A glutamate projects from a helix at the centre of this site, with an arginine one turn behind it and an alanine and a leucine one turn ahead. The target is a TfoX C-terminal domain-containing protein from Thalassospira, and the binder is an antibody Fv. All structures and binding effects here are predicted rather than measured.

Target sequence: MRNIGPKSSREISEIGIENRDELRALGIEETTRRLLFRFGSEKKISLNYLYALEGAIHDRDWRDITPTRKQELRALLDALRHELSGDQA

Starting binder: VH: QITLKESGPTLVKPTQTLTLTCTFSGFSPPTSIITDSWIRQPPGKALEWLASILLSTYTVNNPSLKSRLTVTKDTSKNQVVLTMTNMDPVDTATYYCARRDSPEPDTSGFDVWGQGTLVTVSS VL: DIQMTQSPSSLSTSVGDRVTITCRASQGIDKELAWYQQKPGKAPKLLIYAASRLQSGVASRFSGSGSGTDFTFTISSLQPEDVATYFCQQLFGLTLTFGQGTKLEIK

Backbone model:
């Protein structure tokens, strides 16, 4: 998949996603939620990881993601980390 | 389908703090990155974006208004709240809440708007 | 801030005419531009997003084009119900900005 290296491809496969059609169907939010749940750490799932996923889903270079879309992905990552890490308490 | 409605005072005095509440109802898709925004329009003038809250925690304020603005969202109450300090007669406008949904790289515009509420700032 | 310069500021034309409104951004905004219609006393209505994509439920006589800094909004054949003010808006930057508006009237 475009923008996705061997390590990330393995991690994505571990959560049950085998190709871009499946990744696109699942979408950035649920994919990120599963990655955070399975791998348990913000250190493995960075904002740059989300840029790579976004680019792979939409067949575009991760460097072409607009400032507004980067802001949206940052908000998503922060919300999911809060949801899964217990910061909710 | 989502609907939005603004509520709050229609008359405030200069220097007072304005608090407006946007109440939303209906279904939000679970896979969407929801952006709720406050946008105002002085009578007969252009629209001005005030602030946004993405999902429920990430906020961006119009830099021309800086620290005058606070936006919060409480999903359990279905509310987005704007607080704007130090009101002045030039802040007289219709205040809208609006929502956009952007799960795709093609950024959607604001497709859901409240009816708006006119806030008059005068002594 | 990204400034949006809209022209003309007002336009008077006849039913059936083609209407063209332009919007210029002070820097490149890719295709991150929306067009809105606003009638007196009403909230804006989204017509076009991503510069050229028609919002669901919007009549096909409305269209948009452009990328980068120069954008065009077109009504292919003006109808009486199209009398309104039209605004462009950029959604590229961290701060969102609107054009000043174009008031469209029928002669």
């Amino acid at each position: 998949m475009r923008n996705i290296g061997p390590k990330s491809s393995r991690e994505i496969s571990e959560i049950g996603i085998e190709n871009r059609d499946e990744l696109r169907a699942l979408g950035i939010e649920e994919t990120t939620r599963r990655l955070l749940f399975r791998f348990g750490s913000e250190k493995k799932i960075s904002l740059n990881y989300l840029y790579a996923l976004e680019g792979a889903i939409h067949d575009r270079d991760w460097r072409d993601i607009t400032p507004t879309r980067k802001q949206e992905l940052r908000a998503l990552l922060d919300a999911l980390r809060h949801e899964l890490s217990g910061d909710q308490a | 389908q989502i609907t939005l409605k603004e509520s709050g005072p229609t008359l405030v005095k200069p220097t007072q703090t304005l608090t407006l509440t946007c109440t939303f109802s209906g279904f939000s898709p679970p896979t969407s990155i929801i952006t709720d925004s406050w946008i105002r329009q002085p009578p007969g003038k252009a629209l001005e974006w005030l602030a946004s809250i993405l999902l429920s925690t990430y906020t961006v304020n119009n830099p021309s208004l800086k620290s005058r603005l606070t936006v919060t969202k409480d999903t359990s109450k279905n509310q987005v709240v704007l607080t704007m300090t130090n009101m002045d007669p030039v802040d007289t406008a219709t205040y809208y809440c609006a929502r956009r949904d952007s799960p795709e790289p093609d950024t959607s515009g604001f497709d859901v708007w409240g009816q708006g509420t006119l806030v008059t700032v005068s002594s | 801030d990204i400034q949006m310069t809209q022209s003309p500021s007002s336009l008077s034309t006849s039913v059936g005419d083609r209407v063209t409104i332009t919007c210029r951004a002070s820097q490149g905004i890719d295709k991150e531009l929306a067009w809105y219609q606003q009638k007196p006393g009403k909230a804006p209505k989204l017509l076009i997003y991503a510069a050229s994509r028609l919002q669901s439920g919007v009549a096909s006589r409305f269209s948009g084009s452009g990328s980068g800094t120069d954008f065009t909004f077109t009504i292919s054949s003006l109808q009486p119900e199209d009398v309104a003010t039209y605004f462009c808006q950029q959604l590229f930057g961290l701060t969102l900005t609107f054009g000043q508006g174009t008031k469209l009237e029928i002669k």

H: and L: mark the binder's heavy and light chains, each numbered sequentially; unprefixed residues, like that glutamate, Glu72, are the target's. Each round is compared with the parent sequence, the best design so far.

What happens with H:Y58F and H:R100E? H:Tyr58 rests against Ala75, and H:Arg100 forms a salt bridge with Glu72.

Result: The variant is inferior by the score and cannot be placed reliably. Repulsion between glutamates is plausible, though the lost tyrosine hydroxyl may also matter.

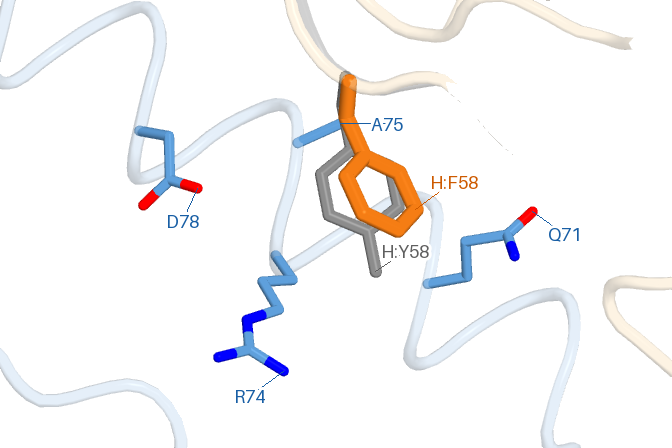
H:Y58F is overlaid on the parent pose near Gln71, Arg74, Ala75 and Asp78, with the old side chain gray, the new orange and target residues blue. In every panel, a dashed line is a polar contact in that particular model; the text counts only contacts that most of the models share.

What does H:S102Y do, given that H:Ser102 makes a backbone hydrogen bond with Arg69?

Result: The substitution is predicted to be harmful, and the pose is uncertain. A ring may not fit where the small serine sits.

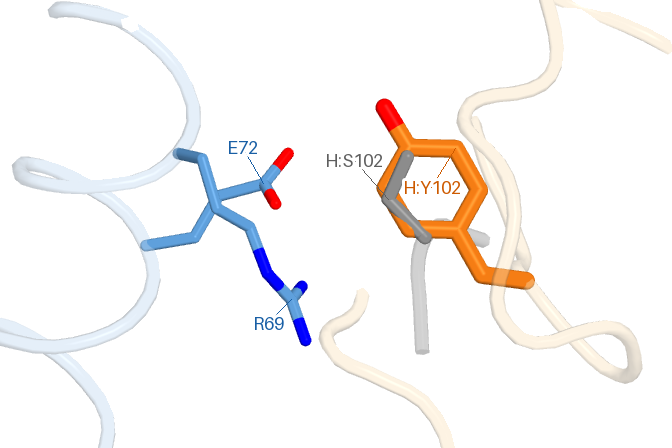
H:S102Y is overlaid near Arg69 and Glu72.

How do H:T107Y and L:L91T fare together? H:Thr107 lies against Thr68, with which L:Leu91 makes a backbone hydrogen bond.

Result: The modelled interaction gets weaker, with no dependable placement. Either substitution could disturb the fit around Thr68.

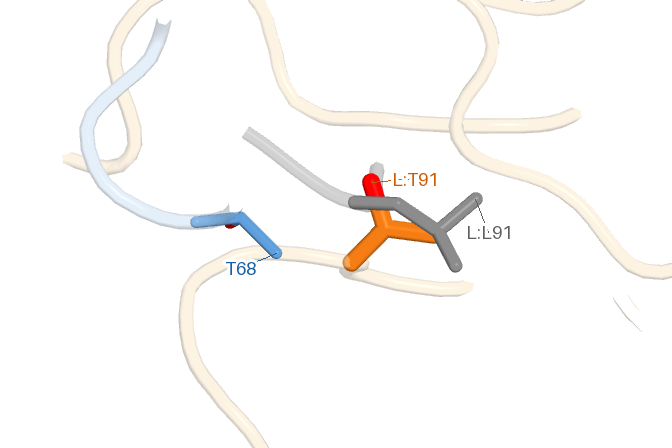
L:L91T is shown beside Thr68.

What about H:I33L with H:E104D? H:Ile33 leans on Arg69 and Glu72, while H:Glu104 hydrogen-bonds to His58.

Result: This pair is inferior by the score, its geometry unresolved. Chemical character is preserved, so altered branching or shorter reach may be responsible.

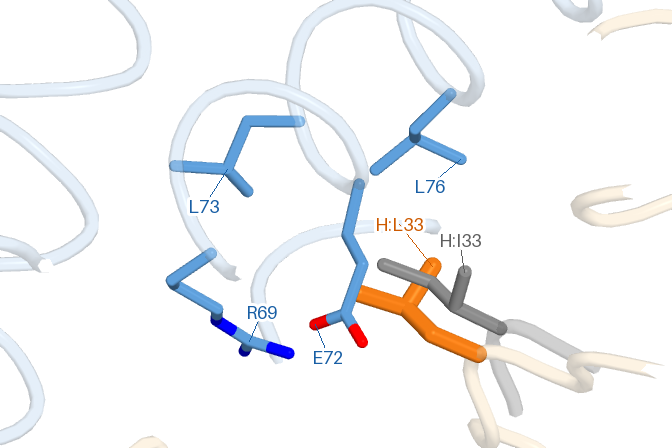
H:I33L appears with Arg69, Glu72, Leu73 and Leu76.

What follows from H:P103T and H:E104G in CDR-H3? H:Pro103 grazes His58 and Arg69, and H:Glu104 has its hydrogen bond to His58.

Result: The modelled interaction gets stronger, and both enter the parent sequence. The new residues only brush His58, so contacts do not explain the gain. Removing proline and adding glycine may let the loop settle more comfortably.

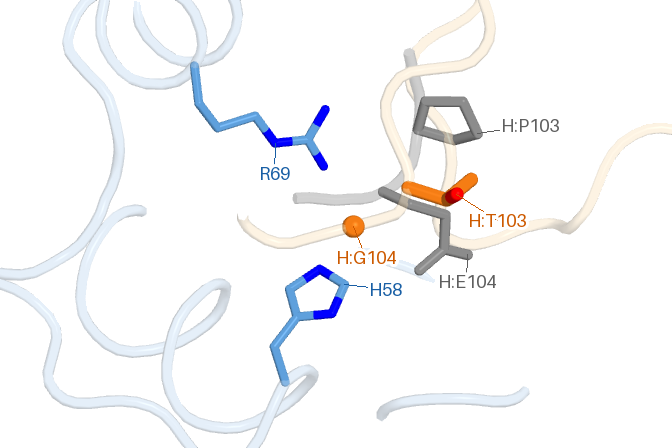
H:P103T and H:E104G appear with His58 and Arg69.

What if H:R100Y replaces the arginine salt-bridged to Glu72?

Result: The variant is superior by the score and is carried forward. H:Tyr100 hydrogen-bonds to Glu72, and H:Ser56 gains a backbone hydrogen bond with Glu29. H:Ser102 switches its backbone bond from Arg69 to Thr66 and meets Thr68, while H:Ile33 leaves Glu72. The benefit may come from this wider rearrangement.

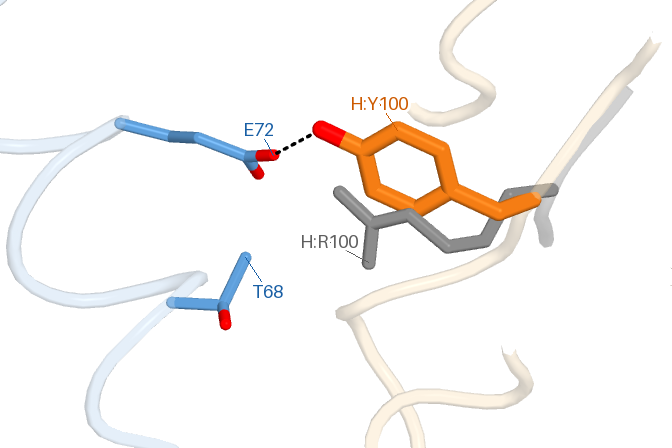
H:R100Y is shown near Thr68 and Glu72, with the old binder overlaid on the new pose.

What does L:L91T do alone, where leucine makes a backbone hydrogen bond with Thr68?

Result: It is predicted to be very harmful. That bond survives, but H:Ser102 and H:Thr107 lose their packing against Thr68, and H:Thr107 its hydrogen bond to Thr66. The leucine probably supports the neighbouring CDR-H3.

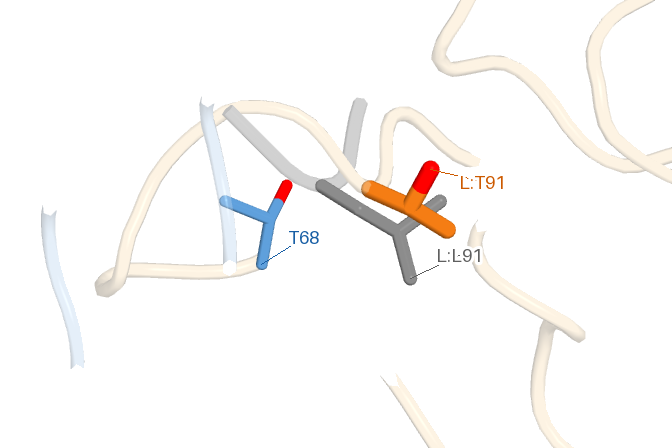
L:L91T is drawn with Thr68.

How does CDR-H2 respond to H:L55Y and H:T57Y? H:Leu55 sits against Leu76, and H:Thr57 skims Glu29 and Arg33.

Result: The modelled interaction gets much weaker, and no trustworthy pose emerges. One or both rings may crowd the target's helices.

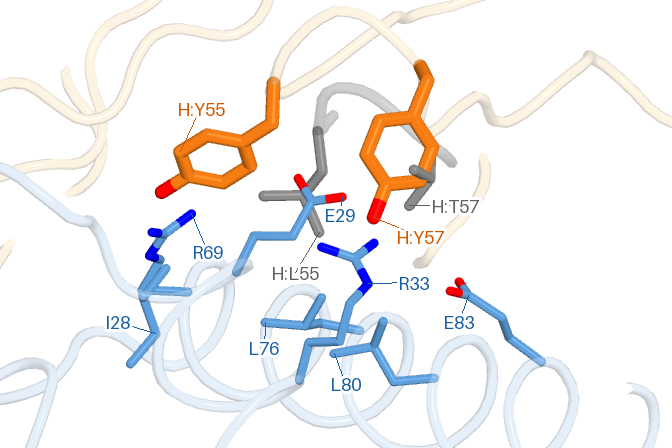
H:L55Y and H:T57Y are overlaid near Glu29, Arg33, Leu76 and Leu80.

What comes of moving a negative charge with H:G104D and H:D106T? H:Gly104 lightly contacts Arg60 and Thr66; H:Asp106 just reaches Thr66.

Result: The variant is far inferior by the score, with uncertain contacts. The loop may need glycine's flexibility, the original aspartate, or both.

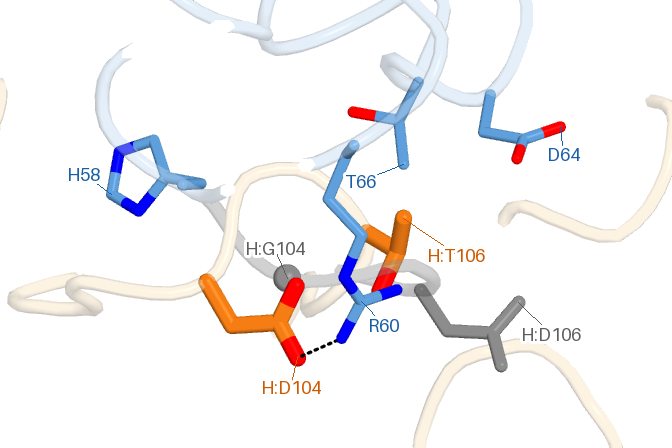
H:G104D and H:D106T appear with His58, Arg60, Asp64 and Thr66.

And if H:G104D, at that same glycine, accompanies H:T107V? H:Thr107 hydrogen-bonds to Thr66 and rests on Thr68.

Result: The pair is predicted to be very harmful, leaving no reliable pose. Valine lacks threonine's bonding hydroxyl. Glycine's replacement is also a suspect, being shared with the previous round, but neither round isolates it.

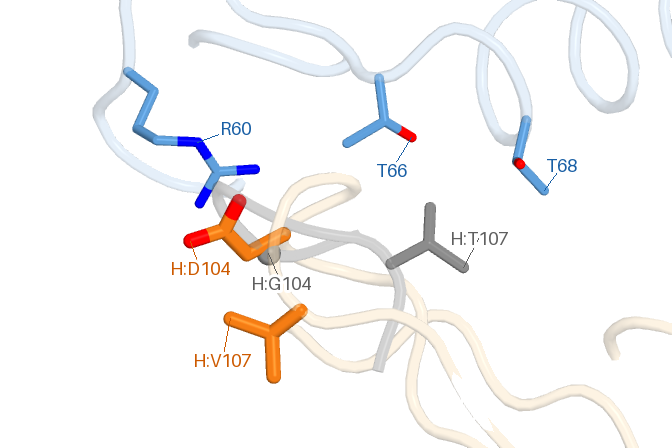
H:G104D and H:T107V are overlaid near Arg60, Thr66 and Thr68.

What should we expect from H:T35W and H:L55I? H:Thr35 scarcely reaches Glu72, and H:Leu55 contacts Leu76.

Result: The modelled interaction gets stronger, and both are kept. The pose shifts: H:Trp35 hydrogen-bonds to Glu72 and covers Ala75, while H:Ile55 meets Glu29, Ala79 and Leu80. H:Leu54 moves from Glu72 to Ala75 and Leu76, H:Ile33 regains Glu72, and H:Ser56 loses its bonds to Glu29. Better burial of the helix's nonpolar face is a likely reason, though neither substitution can be credited alone.

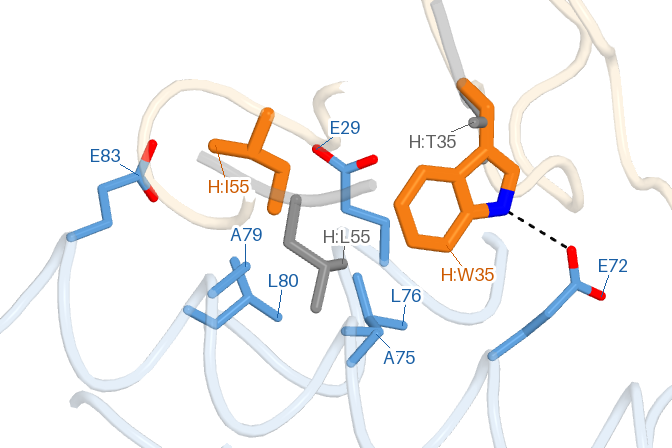
H:T35W and H:L55I appear with Glu29, Glu72, Ala75, Leu76, Ala79 and Leu80, with the old binder overlaid on the new pose.

Where do H:I33M and L:F92L lead? H:Ile33 nestles against Arg69, Glu72 and Leu76; L:Phe92 grazes Pro67 and Thr68.

Result: They are predicted to be harmless but no real help, so the parent sequence stays. H:Met33 keeps Glu72 and Leu76, and L:Leu92 brushes Thr68. New H:Thr31 contacts with Leu26 and Gly27 may offset the hydrogen bonds lost from H:Trp35 to Glu72 and from H:Ser102 to Arg69.

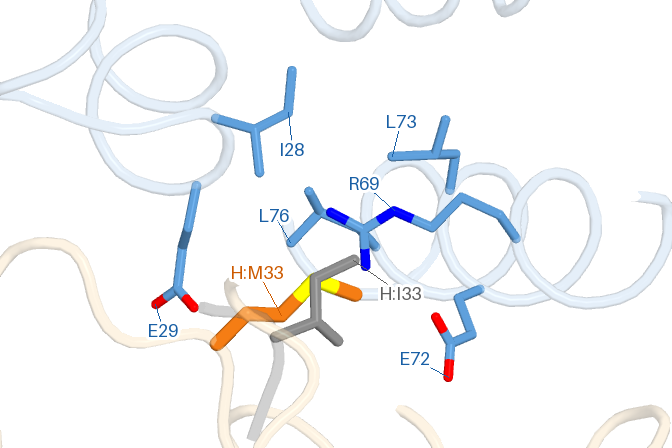
H:I33M is shown among Ile28, Glu29, Arg69, Glu72, Leu73 and Leu76.

What about H:Y100R with L:G93T? H:Tyr100 now only skims Glu72, and L:Gly93 makes a backbone hydrogen bond with Thr68.

Result: The pair is predicted to be helpful and joins the parent sequence. H:Arg100 restores the Glu72 salt bridge, L:Thr93 brushes Gln71, and L:Phe92 takes over the backbone bond with Thr68. L:Glu32 loses its hydrogen bond to Thr68, and L:Leu94 leaves Glu72. Arginine may suit the shifted pose better than tyrosine, although the light-chain substitution could also explain the gain.

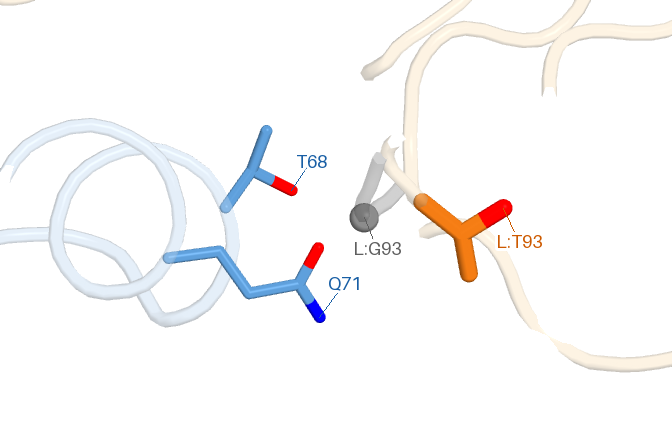
L:G93T appears with Thr68 and Gln71.

How do H:T57W and L:F92T compare with that parent sequence? H:Thr57 now hydrogen-bonds to Ala79's backbone and lies against Ala79, His82 and Glu83; L:Phe92 has its backbone bond with Thr68.

Result: They are far inferior by the score. H:Trp57 contacts Ala79 and hydrogen-bonds to His82, and L:Thr92 makes backbone bonds with Thr68 and Gln71. H:Ile33 trades Arg69 for Ile28. The cost may lie at Ala79, which loses both the threonine's hydrogen bond and its contact with H:Leu54.

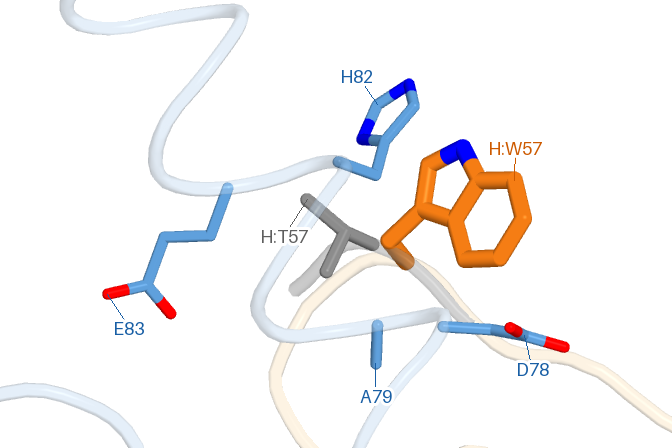
H:T57W is shown with Asp78, Ala79, His82 and Glu83.

What if H:T57A instead shrinks that threonine beside Ala79, His82 and Glu83?

Result: The modelled interaction gets much weaker. H:Ala57 retains only His82, H:Leu54 loses Ala79, and H:Pro105 loses Arg60, although H:Ile33 gains Ile28 and H:Gly104 a backbone bond with Arg69. With both larger and smaller replacements faring badly, threonine's compact shape and hydroxyl probably anchor this loop.

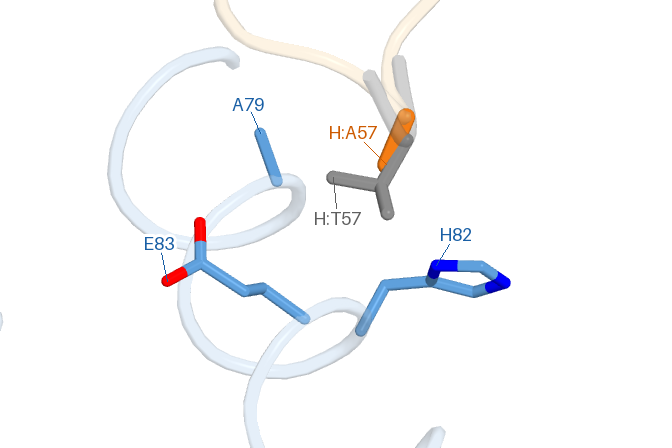
H:T57A is drawn with Ala79, His82 and Glu83.

What does H:S32H do in CDR-H1, where serine makes glancing contact with Glu29?

Result: The score is essentially unchanged, and the parent sequence stays. Histidine only brushes Ile28 and Glu29, suggesting a tolerant position at the rim.

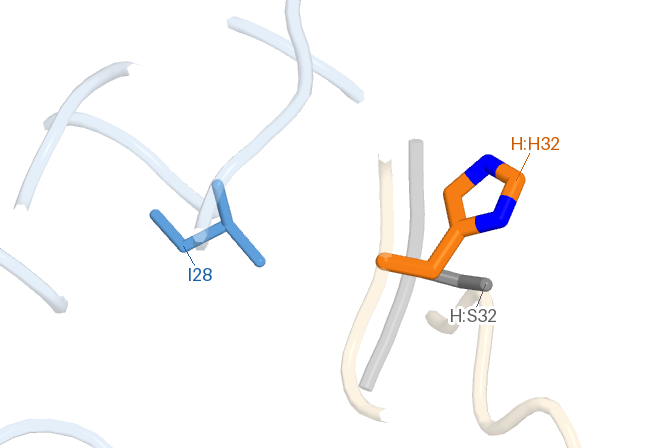
H:S32H appears beside Ile28.

The best design overall carries H:T35W, H:L55I, H:P103T, H:E104G and L:G93T, with H:Arg100 as at the start. It is far superior to the starting binder by the score, and its interface is predicted with confidence.

Final binder: VH: QITLKESGPTLVKPTQTLTLTCTFSGFSPPTSIIWDSWIRQPPGKALEWLASILISTYTVNNPSLKSRLTVTKDTSKNQVVLTMTNMDPVDTATYYCARRDSTGPDTSGFDVWGQGTLVTVSS VL: DIQMTQSPSSLSTSVGDRVTITCRASQGIDKELAWYQQKPGKAPKLLIYAASRLQSGVASRFSGSGSGTDFTFTISSLQPEDVATYFCQQLFTLTLTFGQGTKLEIK

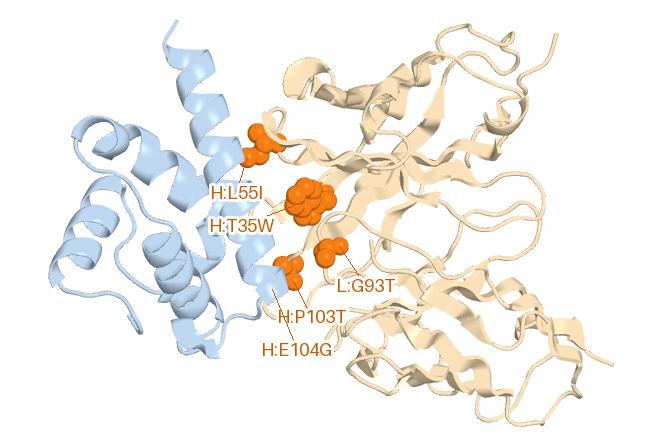
The whole complex shows the target in pale blue, the binder in pale orange and side chains differing from the start as orange spheres.

So what does this target want? The predictions favor polar partners around Glu72: a positive charge from H:Arg100 in the final pose, and hydrogen bonds from H:Trp35 and the small H:Ser102, which also engages Arg69. They favor nonpolar cover along Ala75, Leu76, Ala79 and Leu80, supplied by aliphatic H:Ile33, H:Leu54 and H:Ile55 and aromatic H:Trp35 and H:Tyr58, with H:Thr57 bonding to Ala79's backbone. Around Thr68, they favor light-chain backbone bonding and a CDR-H3 apparently supported by L:Leu91, with H:Thr103 and H:Gly104 together near His58.

There appears to be some latitude at H:Ser32, H:Ile33 and L:Phe92. The predictions argue against a bulky ring replacing H:Ser102, threonine replacing L:Leu91, and trimming H:Thr57. Less directly, from paired substitutions, they disfavor an acid facing Glu72, aspartate replacing H:Gly104, and large aromatics replacing H:Ile55 or H:Thr57.